Client: I want a nanobody against ADP-ribose pyrophosphatase. What chemical problem does the site pose?

Consultant: It combines a helix bearing hydrophobic and charged side chains with neighboring loops rich in glutamate. A binder has to cover the oily parts while accommodating polar groups that would otherwise face water. The structures and the effect of every mutation come from computer predictions, not measurements.

Client: The target sequence is: MMSLMPKIGVGVLVFREGKLLLGRRKGSHGAGFWSAPGGHLEFGETPEQCAMRETLEETGLSLDVVQPGPWVNDIFTAEQKHYVTLFCIAESKAGQGEPINTEPEKCEGWGWYDCEQLPQPLFQPLEDLIEKVGNIKNLI

The starting nanobody is: QVQLVESGGGLVQVGGSLRLSCVVSGSVFSKAIMGWYRQAPGKRREMVADISSSGVTAYAGSVKGRFTISRDNAKKTSYLQMNNVKPEDTGVYYCRLTYSGYYWGQGTQVTVSS

Predicted starting complex, target first:
């Protein structure tokens, strides 16, 4: 029997020199909105492992240390979607080079943005996180 | 239990090639990030390369274009192909598996001689 169930997402707040990694979504839910790397938590992995996996798969950046962060709850009634998003916090050093856009059908590319001047509009889970914590830089 | 066994280290001349292997015991390999790290004497262990379960790779800038990480899921093995080696590549090379934590091998010595 299949039923509607909430899904667990992981969003990854990757910081480099005080700036946040964001990309503009396309081709799916939330197209046109700016978001952090992330994806679904898979059976048997921790949120930190999911953060490492999704960031590497989407941006080519390798994360070494990942810290747990806050979570948010989003119900998208029009799409009949419900996500609990677990945010993780990580730092990427400039020596790793620039992010690459590994999934160009899902993302317009990745960039580093000043936490005081984030691009708009933000994907809802990230918007909700900021509403919860104030300025995203307070997490580092 | 997850165990990682590296092999393939040794002496290699500058400009030469060497292939390192890491065999993983346990069922988590297919979902894990596999990586190679290295440590020169008196230095911190540094990332050399990572490869995701789907094959996306990342490299340290100092090895990009010279080293290639790969994996064979059927053999539960990760490889590091080291080409055009330099004296700076000398060190102990560690295989790392990332799945709900970090698992390290014992390391294999690579020495680049002129």
């Amino acid at each position: 029997m299949m039923s509607l169930m909430p899904k667990i997402g992981v969003g990854v707040l990757v910081f480099r020199e005080g700036k946040l990694l964001l990309g503009r979504r396309k081709g799916s839910h939330g197209a046109g909105f700016w978001s952090a790397p992330g994806g679904h938590l898979e059976f048997g992995e921790t949120p930190e492992q999911c953060a490492m996996r999704e960031t590497l798969e989407e941006t080519g950046l390798s994360l070494d240390v990942v810290q747990p962060g806050p979570w948010v709850n989003d119900i998208f009634t029009a799409e009949q979607k419900h996500y609990v998003t677990l945010f993780c916090i990580a730092e990427s050093k400039a020596g790793q080079g620039e992010p690459i856009n590994t999934e160009p059908e899902k993302c317009e590319g990745w960039g580093w943005y000043d936490c005081e001047q984030l691009p708009q509009p933000l994907f809802q889970p990230l918007e909700d996180l900021i509403e919860k914590v104030g300025n995203i830089k307070n997490l580092i | 239990q997850v165990q990682l066994v590296e092999s393939g280290g040794g002496l290699v001349q500058v400009g030469g090639s060497l292939r390192l292997s890491c065999v993983v015991s346990g069922s988590v390999f297919s979902k894990a990030i596999m990586g190679w790290y290295r440590q020169a004497p008196g230095k911190r262990r540094e990332m050399v390369a990572d490869i995701s379960s789907s094959g996306v790779t990342a490299y340290a800038g100092s090895v990009k274009g010279r080293f290639t990480i790969s994996r064979d899921n059927a053999k539960k093995t990760s490889y590091l192909q080291m080409n055009n080696v330099k004296p700076e590549d000398t060190g102990v090379y560690y295989c790392r598996l990332t799945y709900s934590g970090y698992y390290w091998g014992q390391g294999t010595q690579v020495t680049v001689s002129s």

How does it sit?

Consultant: Numbering runs sequentially along each chain, without an antibody scheme. The binder's Ile33, in CDR1, lies against target Met52, Arg53 and Leu56. CDR2 meets target Leu56, Glu57 and Ser62, and CDR3 meets target Gln49 and Met52. Each design is compared with the reference, meaning the best so far.

Client: What does the binder mutation Ala32→Asn do in CDR1?

Consultant: It is computed to be strongly favorable and becomes the reference. Neither side chain holds a steady contact with the target, so the effect may be indirect, perhaps through loop shape. Binder Lys31 gains a salt bridge to target Glu42, binder Val56 reaches target Leu56, and binder Thr98 settles against target Gln49, which loses its hydrogen bond to the backbone of binder Ser100.

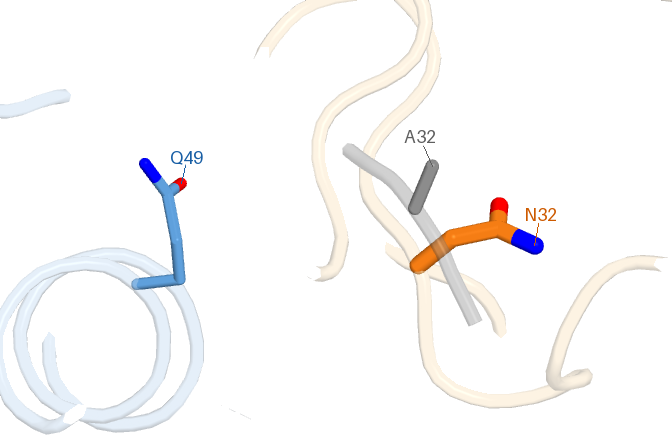
Ala32→Asn is shown with target Gln49, with the old side chain gray, the new one orange and target residues blue. The close-ups each come from a single predicted structure, whose polar contacts are dashed; the discussion ignores those that don't recur across predictions.

Client: And Ser52→Met, in CDR2?

Consultant: That is computed to be strongly unfavorable. The serine fits against target Leu56 and Glu57, whereas with methionine no reliable binding arrangement emerges. The longer side chain may have no room beside the helix.

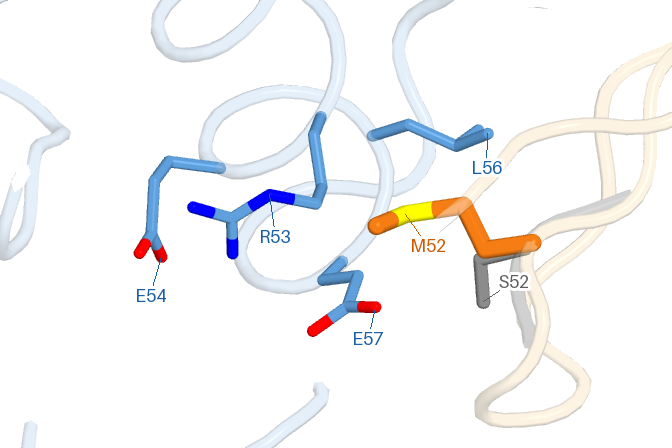
Ser52→Met, overlaid on the reference pose, is shown with target Arg53, Glu54, Leu56 and Glu57.

Client: What about Ser54→Gly in the same loop?

Consultant: The computed effect is neutral, so serine stays. It only grazes target Glu57, while glycine hydrogen-bonds to that residue through its backbone. Binder Lys31 and Ser100 also gain contacts, with target Arg53 and Gly44 respectively, but with no net benefit.

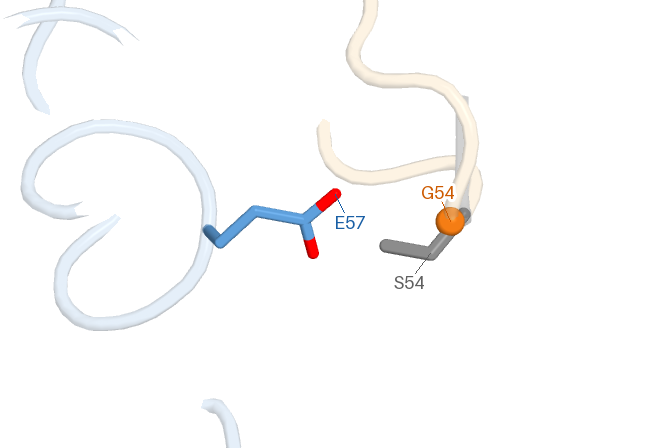
Ser54→Gly is shown with target Glu57.

Client: How does Tyr99→Ser fare in CDR3?

Consultant: It is computed to be favorable and joins Asn32 in the reference. The tyrosine rests on target Gly44 and hydrogen-bonds to the backbone of target Phe43; the serine instead uses its own backbone to bond with target Gln49. Binder Phe29 gains contact with target Glu45 and binder Arg96 pairs with target Asp64, although Thr98 eases off Gln49. Removing the ring may let the loops settle differently.

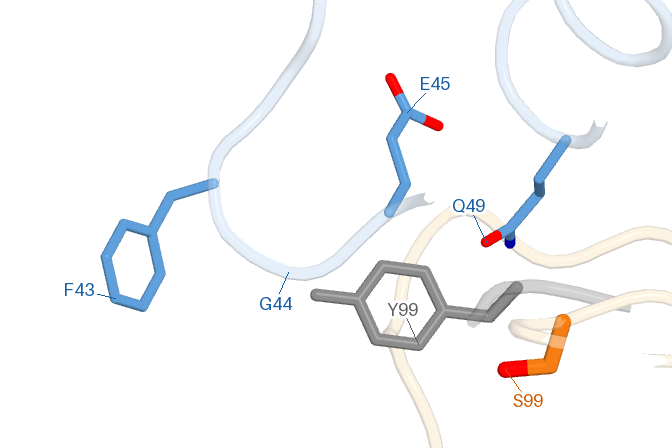
Tyr99→Ser is shown with target Phe43, Gly44, Glu45 and Gln49.

Client: Suppose we make Asp50→Leu in CDR2.

Consultant: The result is computed to be highly unfavorable. The aspartate touches and hydrogen-bonds to target Ser62, and the leucine design cannot be placed with confidence. Leucine is similar in size but cannot accept that bond, which suggests that the polar pairing matters.

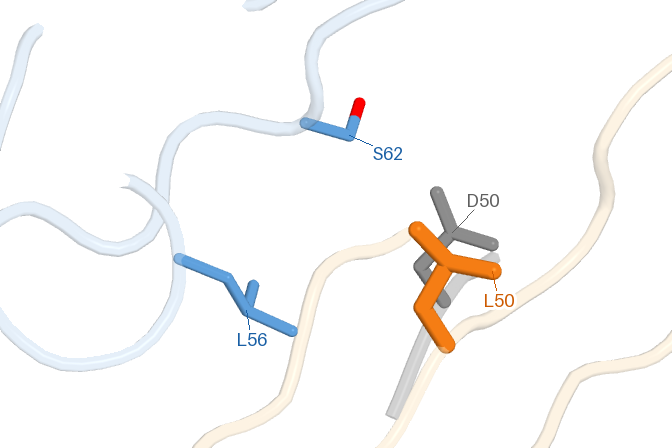
Asp50→Leu is shown with target Leu56 and Ser62.

Client: What about Ser52→Asn together with Tyr102→Arg in CDR3?

Consultant: The pair is computed to be strongly unfavorable, and its position on the target becomes uncertain. In the reference, binder Tyr102 covers target Met52 and hydrogen-bonds to the backbone of target Asp64. Arginine may suit the methionine poorly, or asparagine may crowd the serine's place by target Leu56 and Glu57. The two effects cannot be separated.

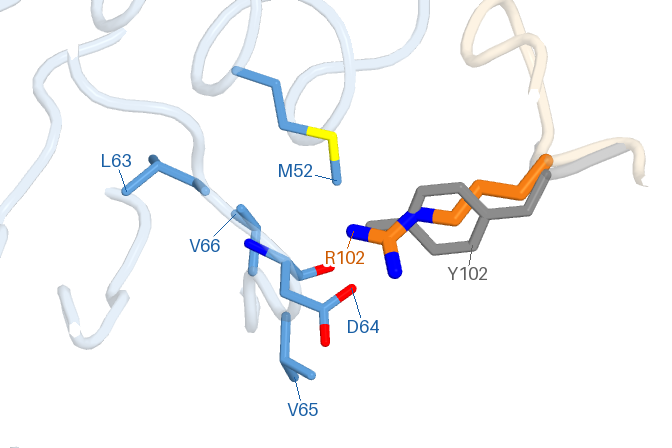
Tyr102→Arg, overlaid on the reference pose, is shown with target Met52, Leu63, Asp64, Val65 and Val66.

Client: Does Phe29→Tyr in CDR1 change anything?

Consultant: It is computed to make little difference, so the reference stands. Phenylalanine lies across target Glu42, Gly44 and Glu45, and tyrosine shifts to Phe43 and Gly44. Binder Thr98 and Ser100 gain contacts while Asp50, Arg96 and Ser99 each lose one, apparently an even trade.

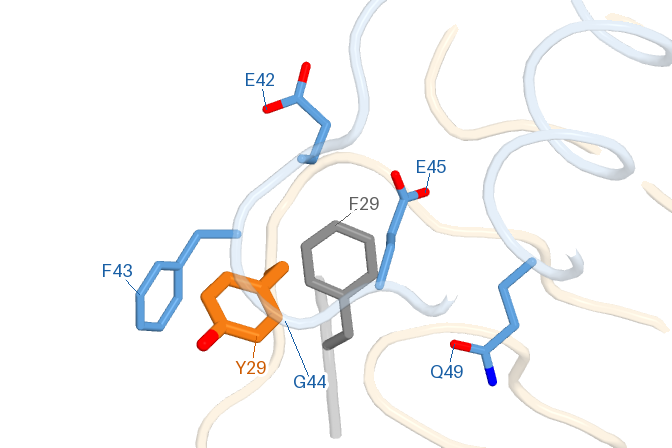
Phe29→Tyr is shown with target Glu42, Phe43, Gly44, Glu45 and Gln49.

Client: And Ser52→Leu with Ala58→Ile, both in CDR2?

Consultant: Together they are computed to be very unfavorable. No dependable complex is predicted. Binder Ala58 only skims target Leu56, Gly60 and Ser62, while binder Ser52 already sits against the helix. Added bulk at either position could hold the loop away.

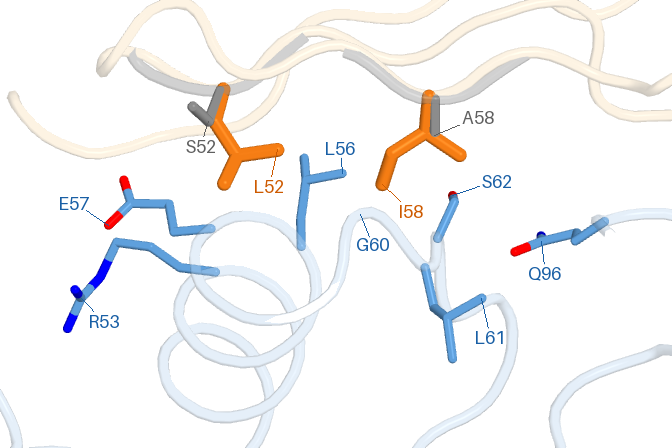
Ala58→Ile and Ser52→Leu, overlaid on the reference pose, are shown with target residues including Leu56, Glu57, Gly60 and Ser62.

Client: How about Phe29→Asp?

Consultant: This design is computed to be strongly unfavorable. The ring's contacts give way to a faint touch on target Phe43 and Gly44. Binder Arg96 loses its salt bridge, though Thr98 regains target Gln49. Repulsion from target Glu42 and Glu45 is a plausible cause.

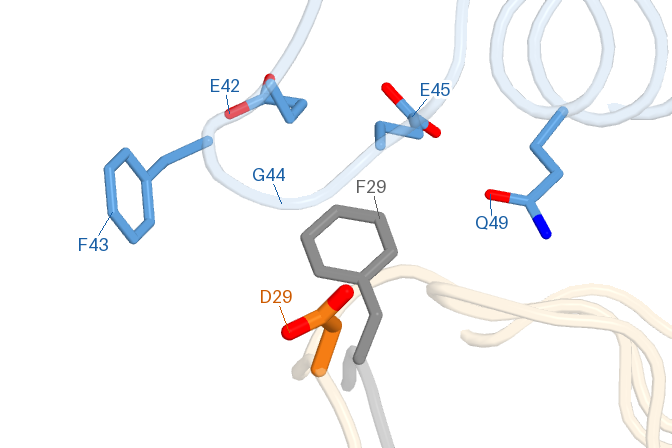
Phe29→Asp is shown with target Glu42, Phe43, Gly44, Glu45 and Gln49.

Client: What happens with Ser52→Lys?

Consultant: It is computed to be highly unfavorable, with no trustworthy placement of the binder. Lysine could in principle pair with target Glu57, which the serine touches. As with methionine, though, the side chain is probably too long, and target Arg53 puts a like charge nearby.

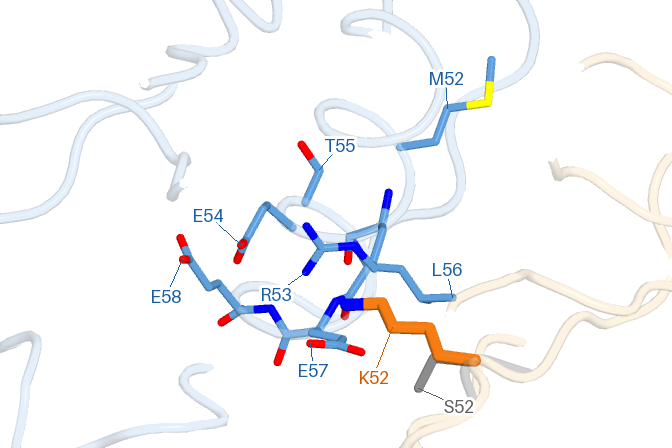
Ser52→Lys, overlaid on the reference pose, is shown with the target stretch from Met52 to Glu58.

Client: What of Ile33→Leu in CDR1 with Thr98→Asp in CDR3?

Consultant: That combination is computed to be strongly unfavorable, leaving the binding mode unresolved. In the reference, binder Ile33 presses on target Met52 and Leu56, and binder Thr98 brushes target Gln49 and Met52. Reshaping a hydrophobic contact or putting a charge beside it could each be costly.

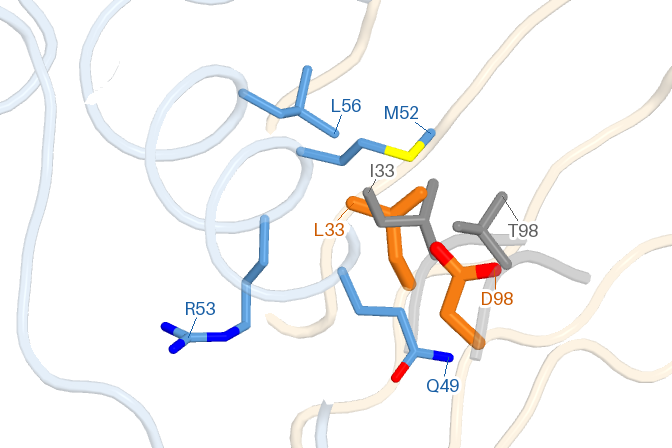
Ile33→Leu and Thr98→Asp are shown with target Gln49, Met52, Arg53 and Leu56.

Client: And Phe29→Asn?

Consultant: The mutation is computed to be roughly neutral and is not kept. Asparagine replaces the ring's packing with a hydrogen bond to the backbone of target Phe43. Binder Gly101 gains a backbone bond to target Gln49, while Ser52 and Arg96 each lose a contact. Since asparagine is about the size of aspartate, the aspartate's penalty probably comes from its charge.

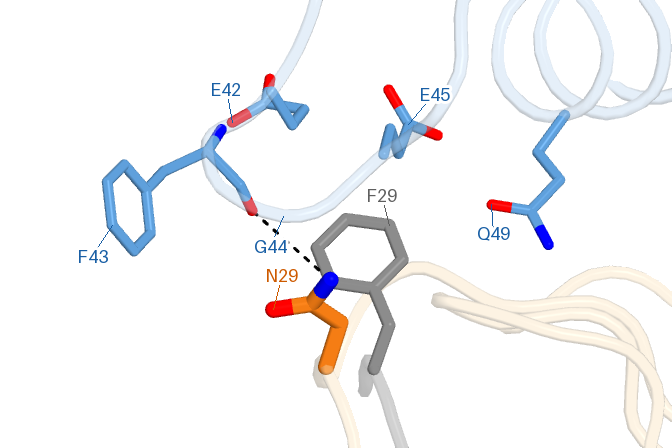
Phe29→Asn is shown with target Glu42, Phe43, Gly44, Glu45 and Gln49.

Client: How does Phe29→Leu with Tyr102→Phe compare?

Consultant: The pair is computed to be favorable, and both enter the reference. Binder Leu29 keeps only target Glu45 from the ring's contacts. Binder Phe102 gives up the hydrogen bond to target Asp64, but still covers Met52 and adds Gln49. Binder Thr98 and Gly101 also engage Gln49, while Ser52 loses target Glu57 and Arg96 its salt bridge. A closer fit around Gln49 may help, but neither mutation can be credited alone.

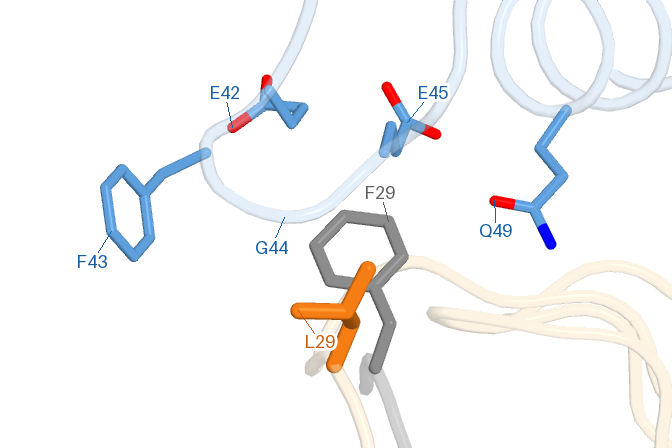
Phe29→Leu is shown with target Glu42, Phe43, Gly44, Glu45 and Gln49.

Client: What if we make Lys31→Glu in CDR1?

Consultant: The reversal is computed to be strongly unfavorable, and no convincing pose remains. The lysine forms a salt bridge with target Glu42 while also lying against the like-charged target Arg53. Glutamate might suit the arginine but would face Glu42, so the existing bridge appears to matter more.

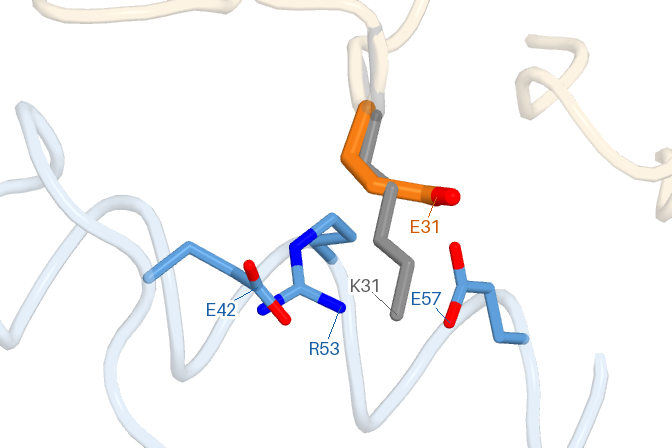
Lys31→Glu, overlaid on the reference pose, is shown with target Glu42, Arg53 and Glu57.

Client: And Ser52→Glu with Tyr59→Leu in CDR2?

Consultant: These are computed to be very unfavorable together. The model cannot settle on a complex. Binder Ser52 touches target Leu56, and glutamate would bring both bulk and negative charge near target Glu57. Binder Tyr59 has no steady target contact, but its replacement could still contribute.

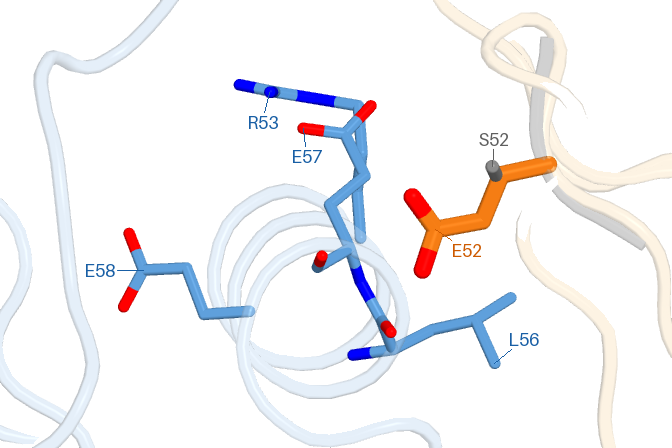
Ser52→Glu, overlaid on the reference pose, is shown with target Arg53, Leu56, Glu57 and Glu58.

Client: What does Ile33→Leu do by itself?

Consultant: It is computed to be unfavorable, so isoleucine stays. Both isomers touch target Met52, Arg53 and Leu56, but with leucine, binder Ser52 loses its contact with Leu56. The different branching may shift how the neighboring loop sits.

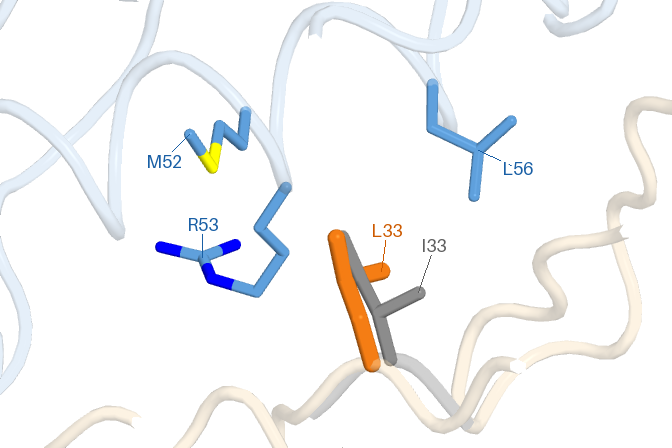
Ile33→Leu is shown with target Met52, Arg53 and Leu56.

Client: How about Ser54→Arg, Val56→Ile and Thr57→Ala, all in CDR2?

Consultant: The trio is computed to be favorable and becomes the reference. Where serine only grazes target Glu57, binder Arg54 lies against it and forms salt bridges with both Glu57 and Glu103. Binder Ile56 keeps valine's contacts with target Leu56, Glu57 and Thr102, and binder Ala57, like threonine, skims target Leu56 and Gly60. Binder Ser52 regains Glu57, while Phe102 loses target Gln49. The salt bridges are a plausible explanation, though no design isolates them.

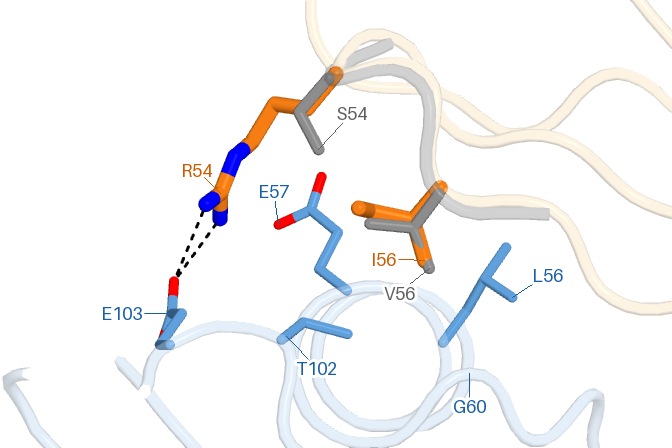
Val56→Ile and Ser54→Arg are shown with target Leu56, Glu57, Gly60, Thr102 and Glu103.

Client: And Ser52→Pro?

Consultant: Proline is computed to be strongly unfavorable. It touches target Leu56 and Glu57 just as serine does, but binder Arg54 and Ile56 both lose hold of Glu57, including the arginine's salt bridge to it. Its rigid ring may distort the loop, so a compact side chain alone seems insufficient.

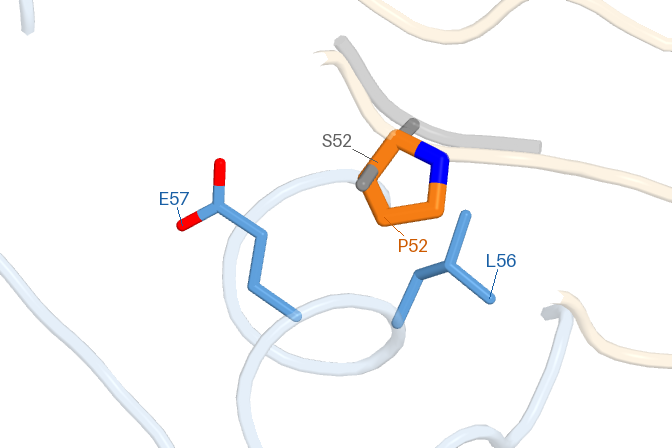
Ser52→Pro is shown with target Leu56 and Glu57.

Client: Which design comes out best overall?

Consultant: The one carrying Phe29→Leu, Ala32→Asn, Ser54→Arg, Val56→Ile, Thr57→Ala, Tyr99→Ser and Tyr102→Phe. It is computed to be far more favorable than the start, with a confidently predicted interface.

Its sequence is: QVQLVESGGGLVQVGGSLRLSCVVSGSVLSKNIMGWYRQAPGKRREMVADISSRGIAAYAGSVKGRFTISRDNAKKTSYLQMNNVKPEDTGVYYCRLTSSGFYWGQGTQVTVSS

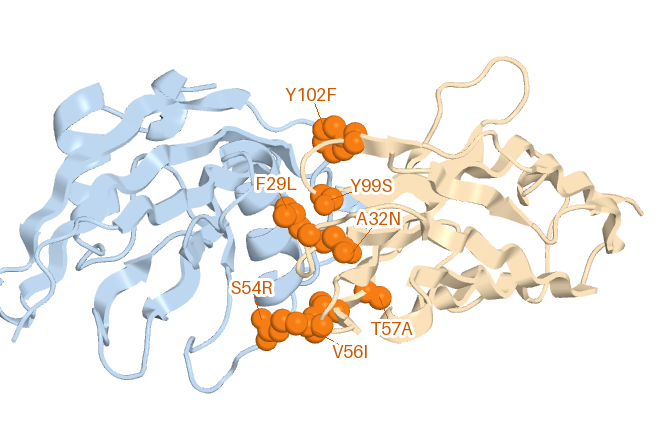
The final complex has the target pale blue, the binder pale orange and the side chains that differ from the start as orange spheres.

Client: So what does this target want from a binder?

Consultant: The predictions favor hydrophobic cover for target Met52 and Leu56, supplied by binder Ile33, Ile56 and Phe102. Around it they favor polar partners: binder Lys31 for target Glu42, Arg54 for target Glu57 and Glu103, Asp50 for target Ser62, and the CDR3 backbone for target Gln49. The support for Arg54, Ile56 and Phe102 comes from combined mutations. Asparagine is preferred to alanine at binder position 32 and serine to tyrosine at 99, while position 29 tolerates varied uncharged side chains.

They disfavor negative charge at binder positions 29 and 31, beside the target's acidic loop, and leucine at 33 or 50. They also favor keeping binder Ser52 against the helix, since every design that replaces it is computed to be strongly unfavorable.